Q: The target is the maltose/galactoside acetyltransferase domain-containing protein from Sellimonas intestinalis.

Target sequence: MDYEKFRLQVRDLATKAYKDLKEESKDYGELRQKCKKYCTGLLYRDKDMGNYVKGCFEKLFIHDLRDAQITHLSD

Starting nanobody, numbered sequentially along the chain: QVQLQESGGGLVQAGGSLRLSCAASLRLFGLHIMGWYRQAPGKEREFVATISVLGNTDYADSVKGRFTISRDNAKNTVYLQMNSLKPEDTAVYYCAAIYGFGDWISRNEEEYTYWGQGTQVTVSS

In silico complex, binder last:
């Protein structure tokens, strides 16, 4: 399998995992924590794969926040 | 906090069949490798079967061809179909889970993070 095709397959799997984590999150704070916990588990087993998935999640998260509104707390 | 609950154990005669179920309260069940282990009295807990996120399976040699692991992600449940049961299969059977990716599997008990309470299977002569 050529390296580029393998990378795309892993990216697609990571995207699916991200969507699943997002569906189970009430807000982006919880999503960020769930993504971190999931990737920590992968890193324990395979550092390179875990870091690649983490990078995929970071890009997706930044993309999602593009349209998110900032909420201001009041006293 | 993740809870795994096994069911389907019981008493069966040699040659018979049982189906074990493990219901998971995992919010992200579909992102876990699932496994079955068993422990007979006076013995160490041993690997029985495992299934990856994508459905790849692996079995202990002692059960290969007789036992089948499967999963239903919509029901957050993993199953162990046990056919052609022998007295040597008598044990407490445990369900276990760990985060996984793709076709990753694990035979290594130490890697599994979440464990059920176990269900007793007794196979009489």
């Amino acid at each position: 399998m050529d390296y580029e095709k393998f990378r795309l397959q892993v990216r697609d799997l990571a995207t699916k995992a991200y969507k699943d984590l997002k569906e189970e999150s009430k807000d982006y704070g919880e999503l960020r924590q769930k993504c971190k916990k999931y990737c920590t588990g992968l890193l324990y087993r395979d550092k390179d794969m875990g870091n690649y998935v983490k990078g995929c999640f970071e890009k997706l998260f930044i993309h999602d926040l593009r349209d998110a509104q900032i909420t201001h707390l009041s006293d | 906090q993740v809870q795994l609950q096994e069911s389907g154990g019981g008493l069966v005669q040699a040659g018979g069949s049982l189906r074990l179920s493990c219901a998971a309260s995992l919010r992200l069940f579909g992102l876990h490798i699932m496994g079955w282990y068993r422990q007979a009295p006076g013995k160490e807990r041993e690997f029985v079967a495992t299934i990856s996120v994508l459905g790849n399976t692996d079995y202990a040699d002692s059960v290969k061809g007789r036992f089948t692991i499967s999963r239903d992600n919509a029901k957050n449940t993993v199953y162990l179909q046990m056919n052609s049961l022998k007295p040597e299969d008598t044990a407490v059977y445990y369900c276990a889970a760990i985060y996984g990716f793709g076709d990753w599997i694990s035979r290594n008990e130490e890697e599994y993070t979440y464990w059920g309470q176990g269900t007793q299977v007794t196979v009489s002569s």

A: All structures and binding outcomes here are computed predictions, not measurements.

Q: In the binder's CDR1, L31 rests against target A17, L21 and Y38. How does L31I alter recognition?

A: Predicted recognition worsens sharply, and no reliable bound arrangement emerges. Isoleucine is just as hydrophobic but branches nearer the backbone, so shape probably matters here.

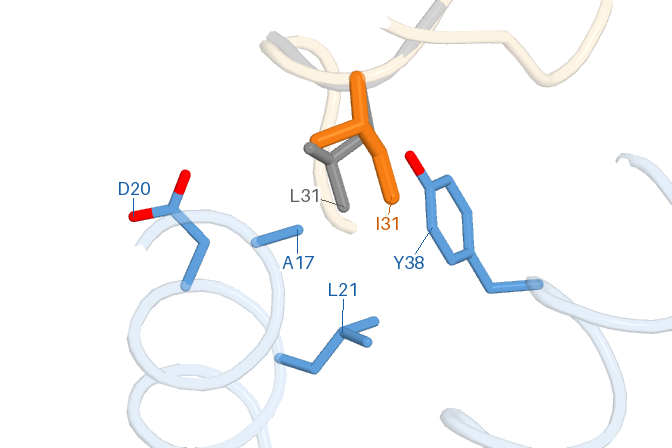
L31I is overlaid on the incumbent's pose near target A17, D20, L21 and Y38, with the old side chain gray, the new one orange and target residues blue. Dashes in these pictures mark polar contacts in a single prediction; the text follows the consensus of the predictions, so the two can differ.

Q: W104, in the binder's CDR3, lies against target L42, R45, D46 and M49. Is W104V predicted to strengthen or weaken binding?

A: To weaken it greatly, leaving the binder's placement uncertain. Valine is probably too small to cover the surface that the broad indole ring spans.

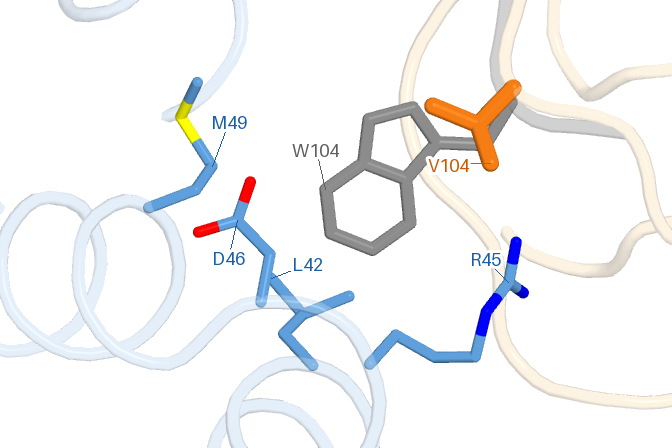
W104V is overlaid near target L42, R45, D46 and M49.

Q: Binder Y99, in CDR3, contacts target K37 and Y38. Claim: Y99F binds better than the incumbent, the best design so far. Agree or disagree?

A: Disagree; it is predicted to bind far worse, with no dependable placement. Only the hydroxyl is removed, which suggests that it matters, although the modelled contacts do not show why.

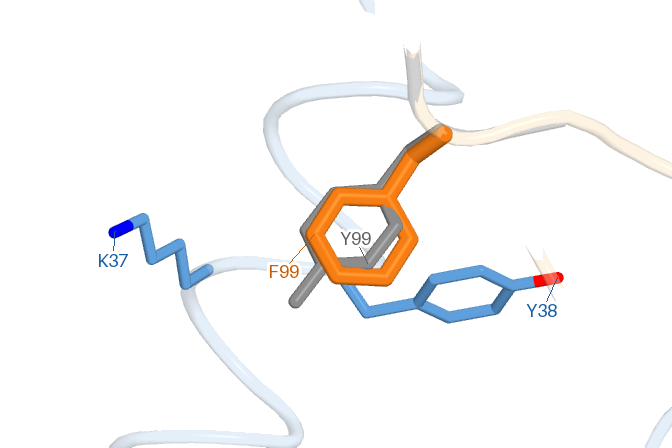
Y99F is overlaid near target K37 and Y38.

Q: L28H/Y99F pairs that substitution with one at CDR1's L28, which touches target L21 and E24. Which way does affinity shift?

A: Steeply downward in the prediction, with the interface unresolved. Y99F alone already does great harm, so the histidine's effect cannot be separated.

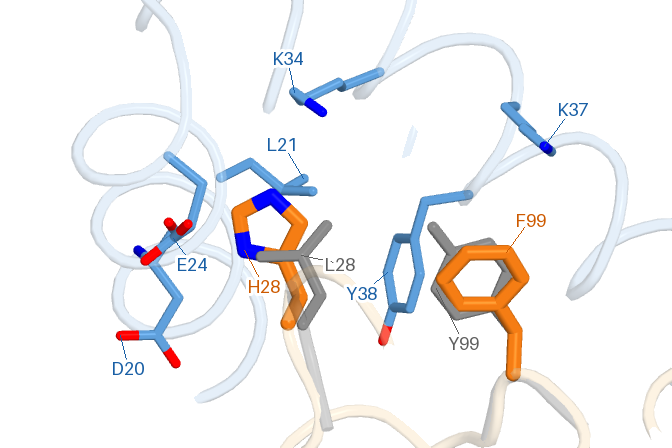
L28H/Y99F is overlaid near target D20, L21, E24, K34, K37 and Y38.

Q: The backbone of binder G100, in CDR3, hydrogen-bonds to target Y38. Is G100L a help, a hindrance or neither?

A: A major hindrance to predicted binding, and the new contacts are uncertain. A side chain here may crowd the interface or disfavor a backbone shape that glycine allows.

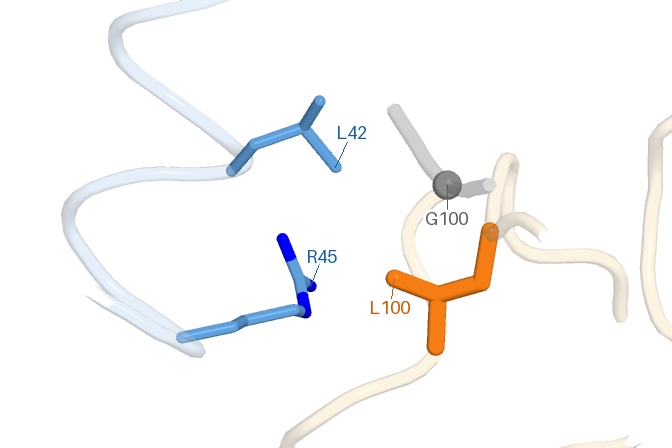
G100L is shown with target L42 and R45.

Q: Binder F101, in CDR3, nestles among target V10, L13, L42, M49 and V53. Say F101L goes in: gain, loss or no real change?

A: A large predicted loss, with no convincing complex. Leucine keeps the nonpolar character but probably cannot fill this hydrophobic patch of the target's helices as the aromatic ring does.

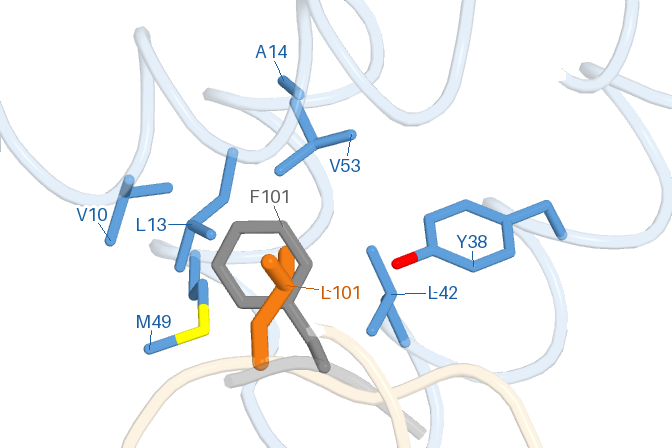
F101L is shown with target V10, L13, A14, Y38, L42, M49 and V53.

Q: Binder R27, in CDR1, forms a salt bridge with target E24 and hydrogen-bonds to its backbone, while lying near the like-charged target K34. Binder G100 has its backbone bond to target Y38. How does R27N/G100Y alter recognition?

A: Modelled recognition becomes far worse, and the binder has no settled position. Losing the glycine is a plausible cause, given G100L, but this candidate isolates neither substitution.

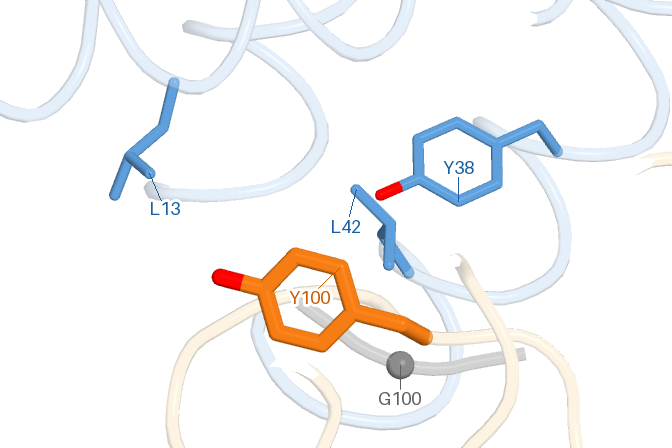
G100Y is overlaid near target L13, Y38 and L42.

Q: Y99R puts a positive charge where the binder's tyrosine meets target K37 and Y38. Should that strengthen or weaken binding?

A: It is predicted to weaken it severely, with no trustworthy contacts to inspect. As with Y99F, losing tyrosine's particular fit may be the cause, and repulsion from target K37 could add to it.

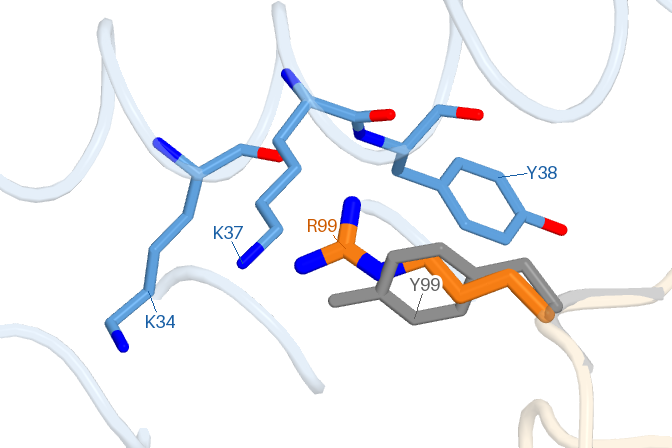
Y99R is overlaid near target K34, K37 and Y38.

Q: Binder L28 leans on target L21 and E24. Claim: L28T binds better than the incumbent. Agree or disagree?

A: Agree, it is predicted to bind better, and this candidate becomes the incumbent. T28 sits against target D20 and L21, and its backbone hydrogen-bonds to target E24. A smaller, partly polar residue probably suits this spot, where two acidic residues flank a leucine.

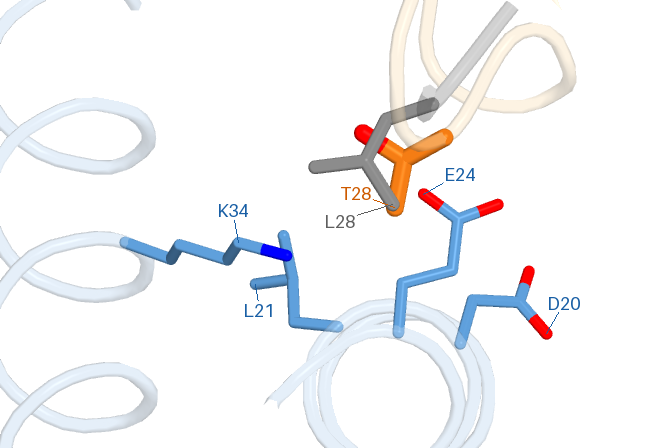
L28T is shown with target D20, L21, E24 and K34.

Q: With L28T carried forward, Y99E replaces the binder's ring beside target K37 and Y38 with an acid. Which way does affinity move?

A: Predicted affinity falls a long way, and no clear binding mode appears. Glutamate could in principle pair with target K37, but that seems no substitute for the tyrosine.

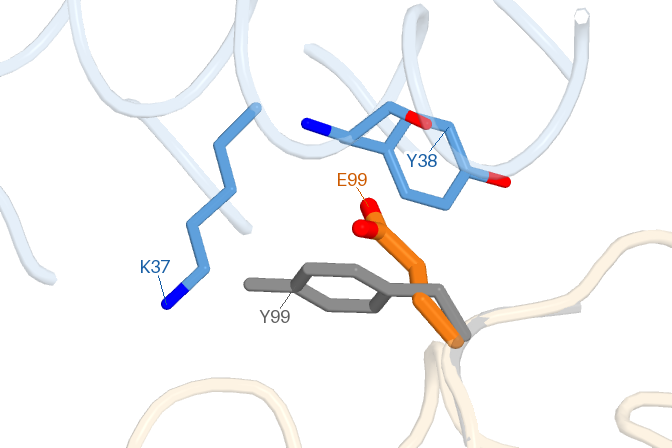
Y99E is overlaid near target K37 and Y38.

Q: In the L28T incumbent, binder Y99 still touches target K37 and Y38. What is the verdict on Y99F in this background: help, hindrance or neither?

A: A severe hindrance by prediction, again without a reliable placement. The improved CDR1 apparently does not make the hydroxyl dispensable.

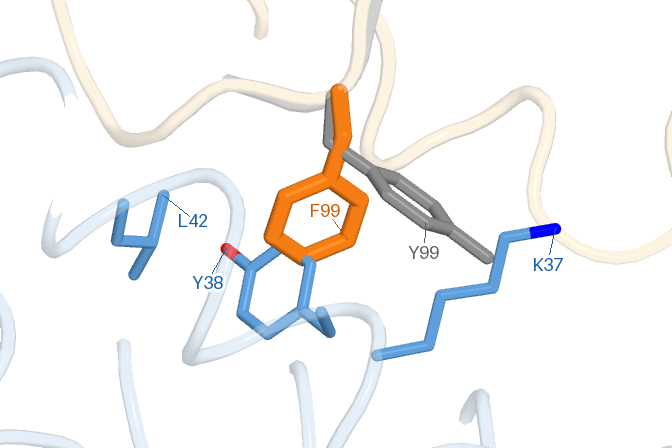
Y99F is overlaid near target K37, Y38 and L42.

Q: Say the binder takes Y99L/S106D, changing both the tyrosine against target K37 and Y38 and a CDR3 serine that grazes target R45. Gain, loss or no real change?

A: A heavy loss in predicted binding, with the complex poorly defined. That matches the other Y99 replacements, so S106D cannot be judged on its own.

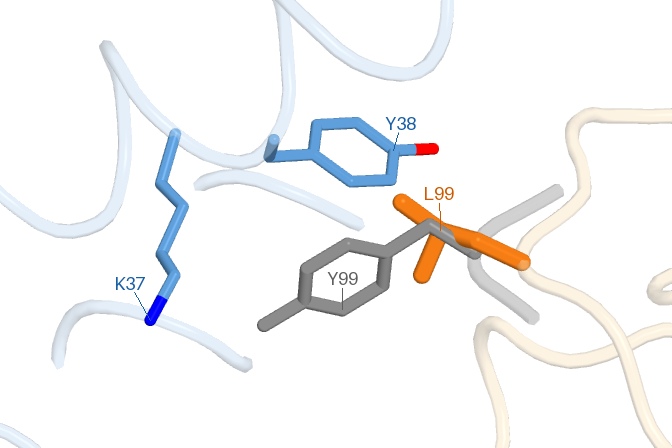
Y99L is shown with target K37 and Y38.

Q: Binder L31 meets target A17, L21 and Y38, while binder Y99 meets target K37 and Y38. How does L31F/Y99H alter recognition?

A: Predicted recognition deteriorates greatly, and no contacts can be assigned with confidence. Both substitutions may disturb the fit around target Y38, but their shares are unknown.

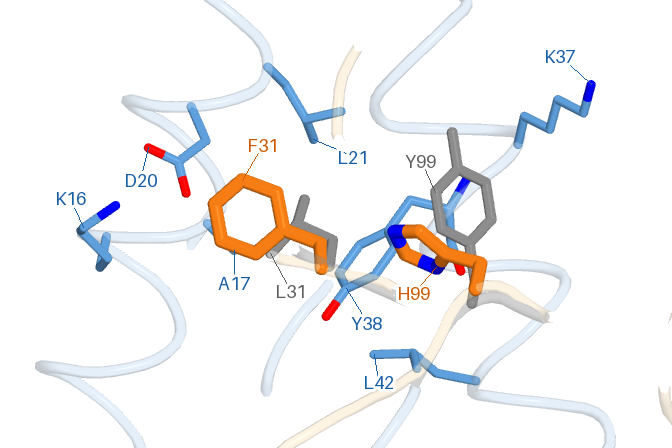
L31F/Y99H is overlaid near target K16, A17, D20, L21, K37, Y38 and L42.

Q: Binder I105, in CDR3, hydrogen-bonds through its backbone to target R45. Is I105Y expected to strengthen or weaken binding?

A: It is expected to weaken it drastically, leaving the bound geometry in doubt. Tyrosine could make the same backbone bond, so the contacts do not explain this. Isoleucine may help shape the loop.

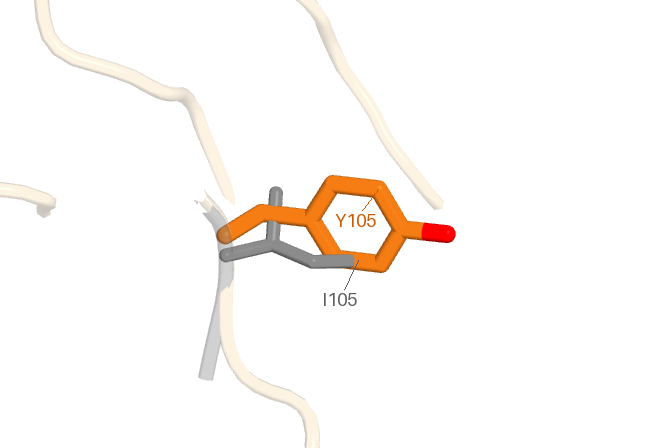
I105Y is shown with no target residue close enough to be drawn.

Q: Binder G30, in CDR1, has no consistent contact with the target. Claim: G30S binds better than the incumbent. Agree or disagree?

A: Agree, predicted binding improves, and the incumbent now carries L28T/G30S. S30 hydrogen-bonds to target D20. The gain probably comes from giving that acidic residue a small polar partner.

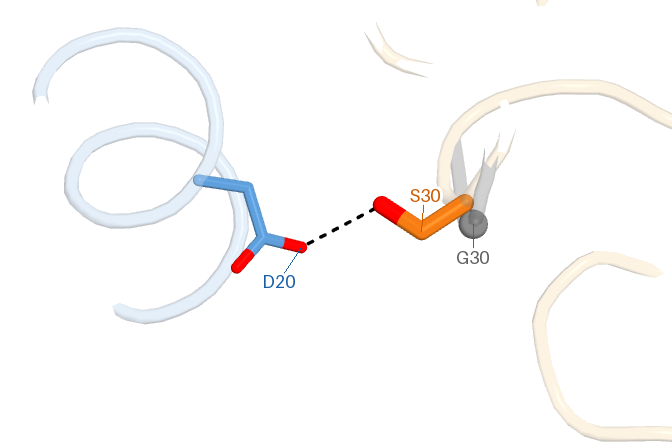
G30S is shown with target D20.

Q: In this incumbent, binder R27 forms a salt bridge with target E30 and lies against the positive target K34. Binder I98, in CDR3, makes no lasting target contact. Which way does R27Q/I98V shift affinity?

A: Upward in the prediction, and both substitutions join the incumbent. Q27 only brushes target E24, K34 and K37. Relief of repulsion from K34 may outweigh the lost salt bridge, or V98, still without regular target contact, may help indirectly. Neither can be credited alone.

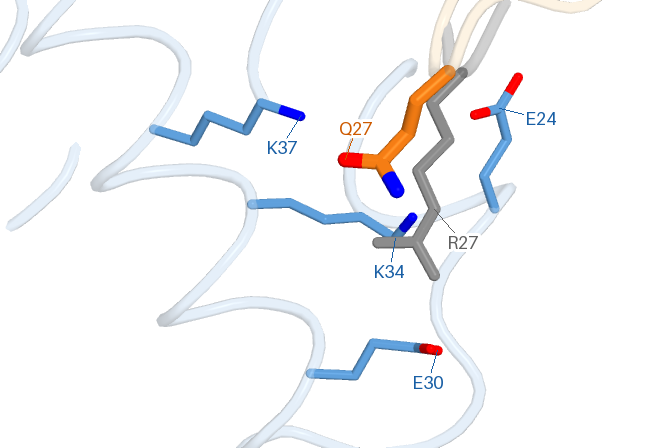
R27Q is shown with target E24, E30, K34 and K37.

Q: Binder L31 still sits against target A17, L21 and Y38. Is L31M a help, a hindrance or neither?

A: A large predicted hindrance, with no well-defined complex, so the incumbent stays. Methionine is longer and more flexible, and together with L31I this suggests that the site favors leucine's particular shape.

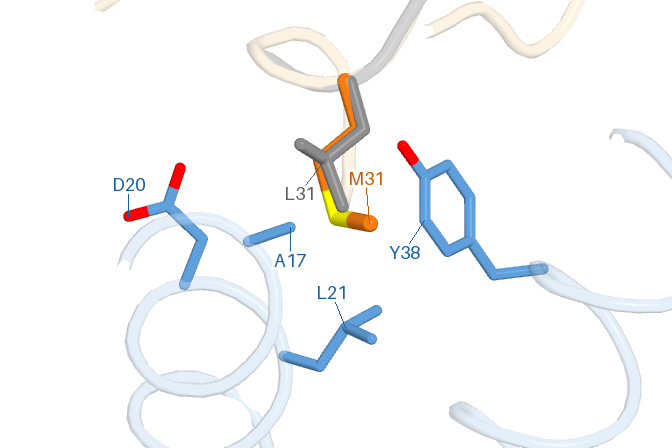
L31M is overlaid near target A17, D20, L21 and Y38.

Q: Which candidate is best overall?

A: The one carrying R27Q/L28T/G30S/I98V. It is predicted to bind far better than the start, with moderate confidence in its modelled interface.

Its sequence: QVQLQESGGGLVQAGGSLRLSCAASLQTFSLHIMGWYRQAPGKEREFVATISVLGNTDYADSVKGRFTISRDNAKNTVYLQMNSLKPEDTAVYYCAAVYGFGDWISRNEEEYTYWGQGTQVTVSS

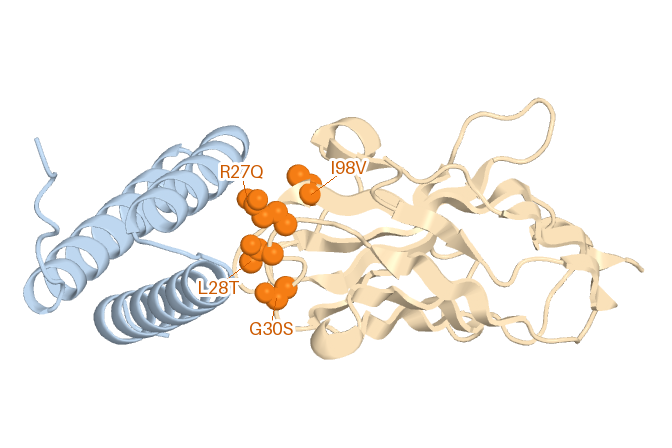
The whole final complex shows the target in pale blue and the binder in pale orange, with side chains that differ from the start as orange spheres.

Q: What does this target want from a binder?

A: The predictions favor closely fitted hydrophobic and aromatic side chains against its helices. In CDR3, that means F101 in the patch around target L13, L42 and M49, W104 across target L42, R45, D46 and M49, and Y99 beside target K37 and Y38. In CDR1, it means L31 against target A17, L21 and Y38.

They also favor keeping binder G100 and I105, whose backbones bond to target Y38 and R45 respectively. Binder L54 touches target L13 and binder E111 forms a salt bridge with target R45, though no candidate varies either.

Near the target's acidic D20 and E24, the predictions favor small hydrogen-bonding residues, as in binder T28 and S30. A neutral Q27 together with V98 is favored as a pair.

The changes to avoid in the binder, on these predictions, are shrinking F101 or W104, adding bulk at G100 or I105, and replacing L31 or Y99, even with a close chemical relative.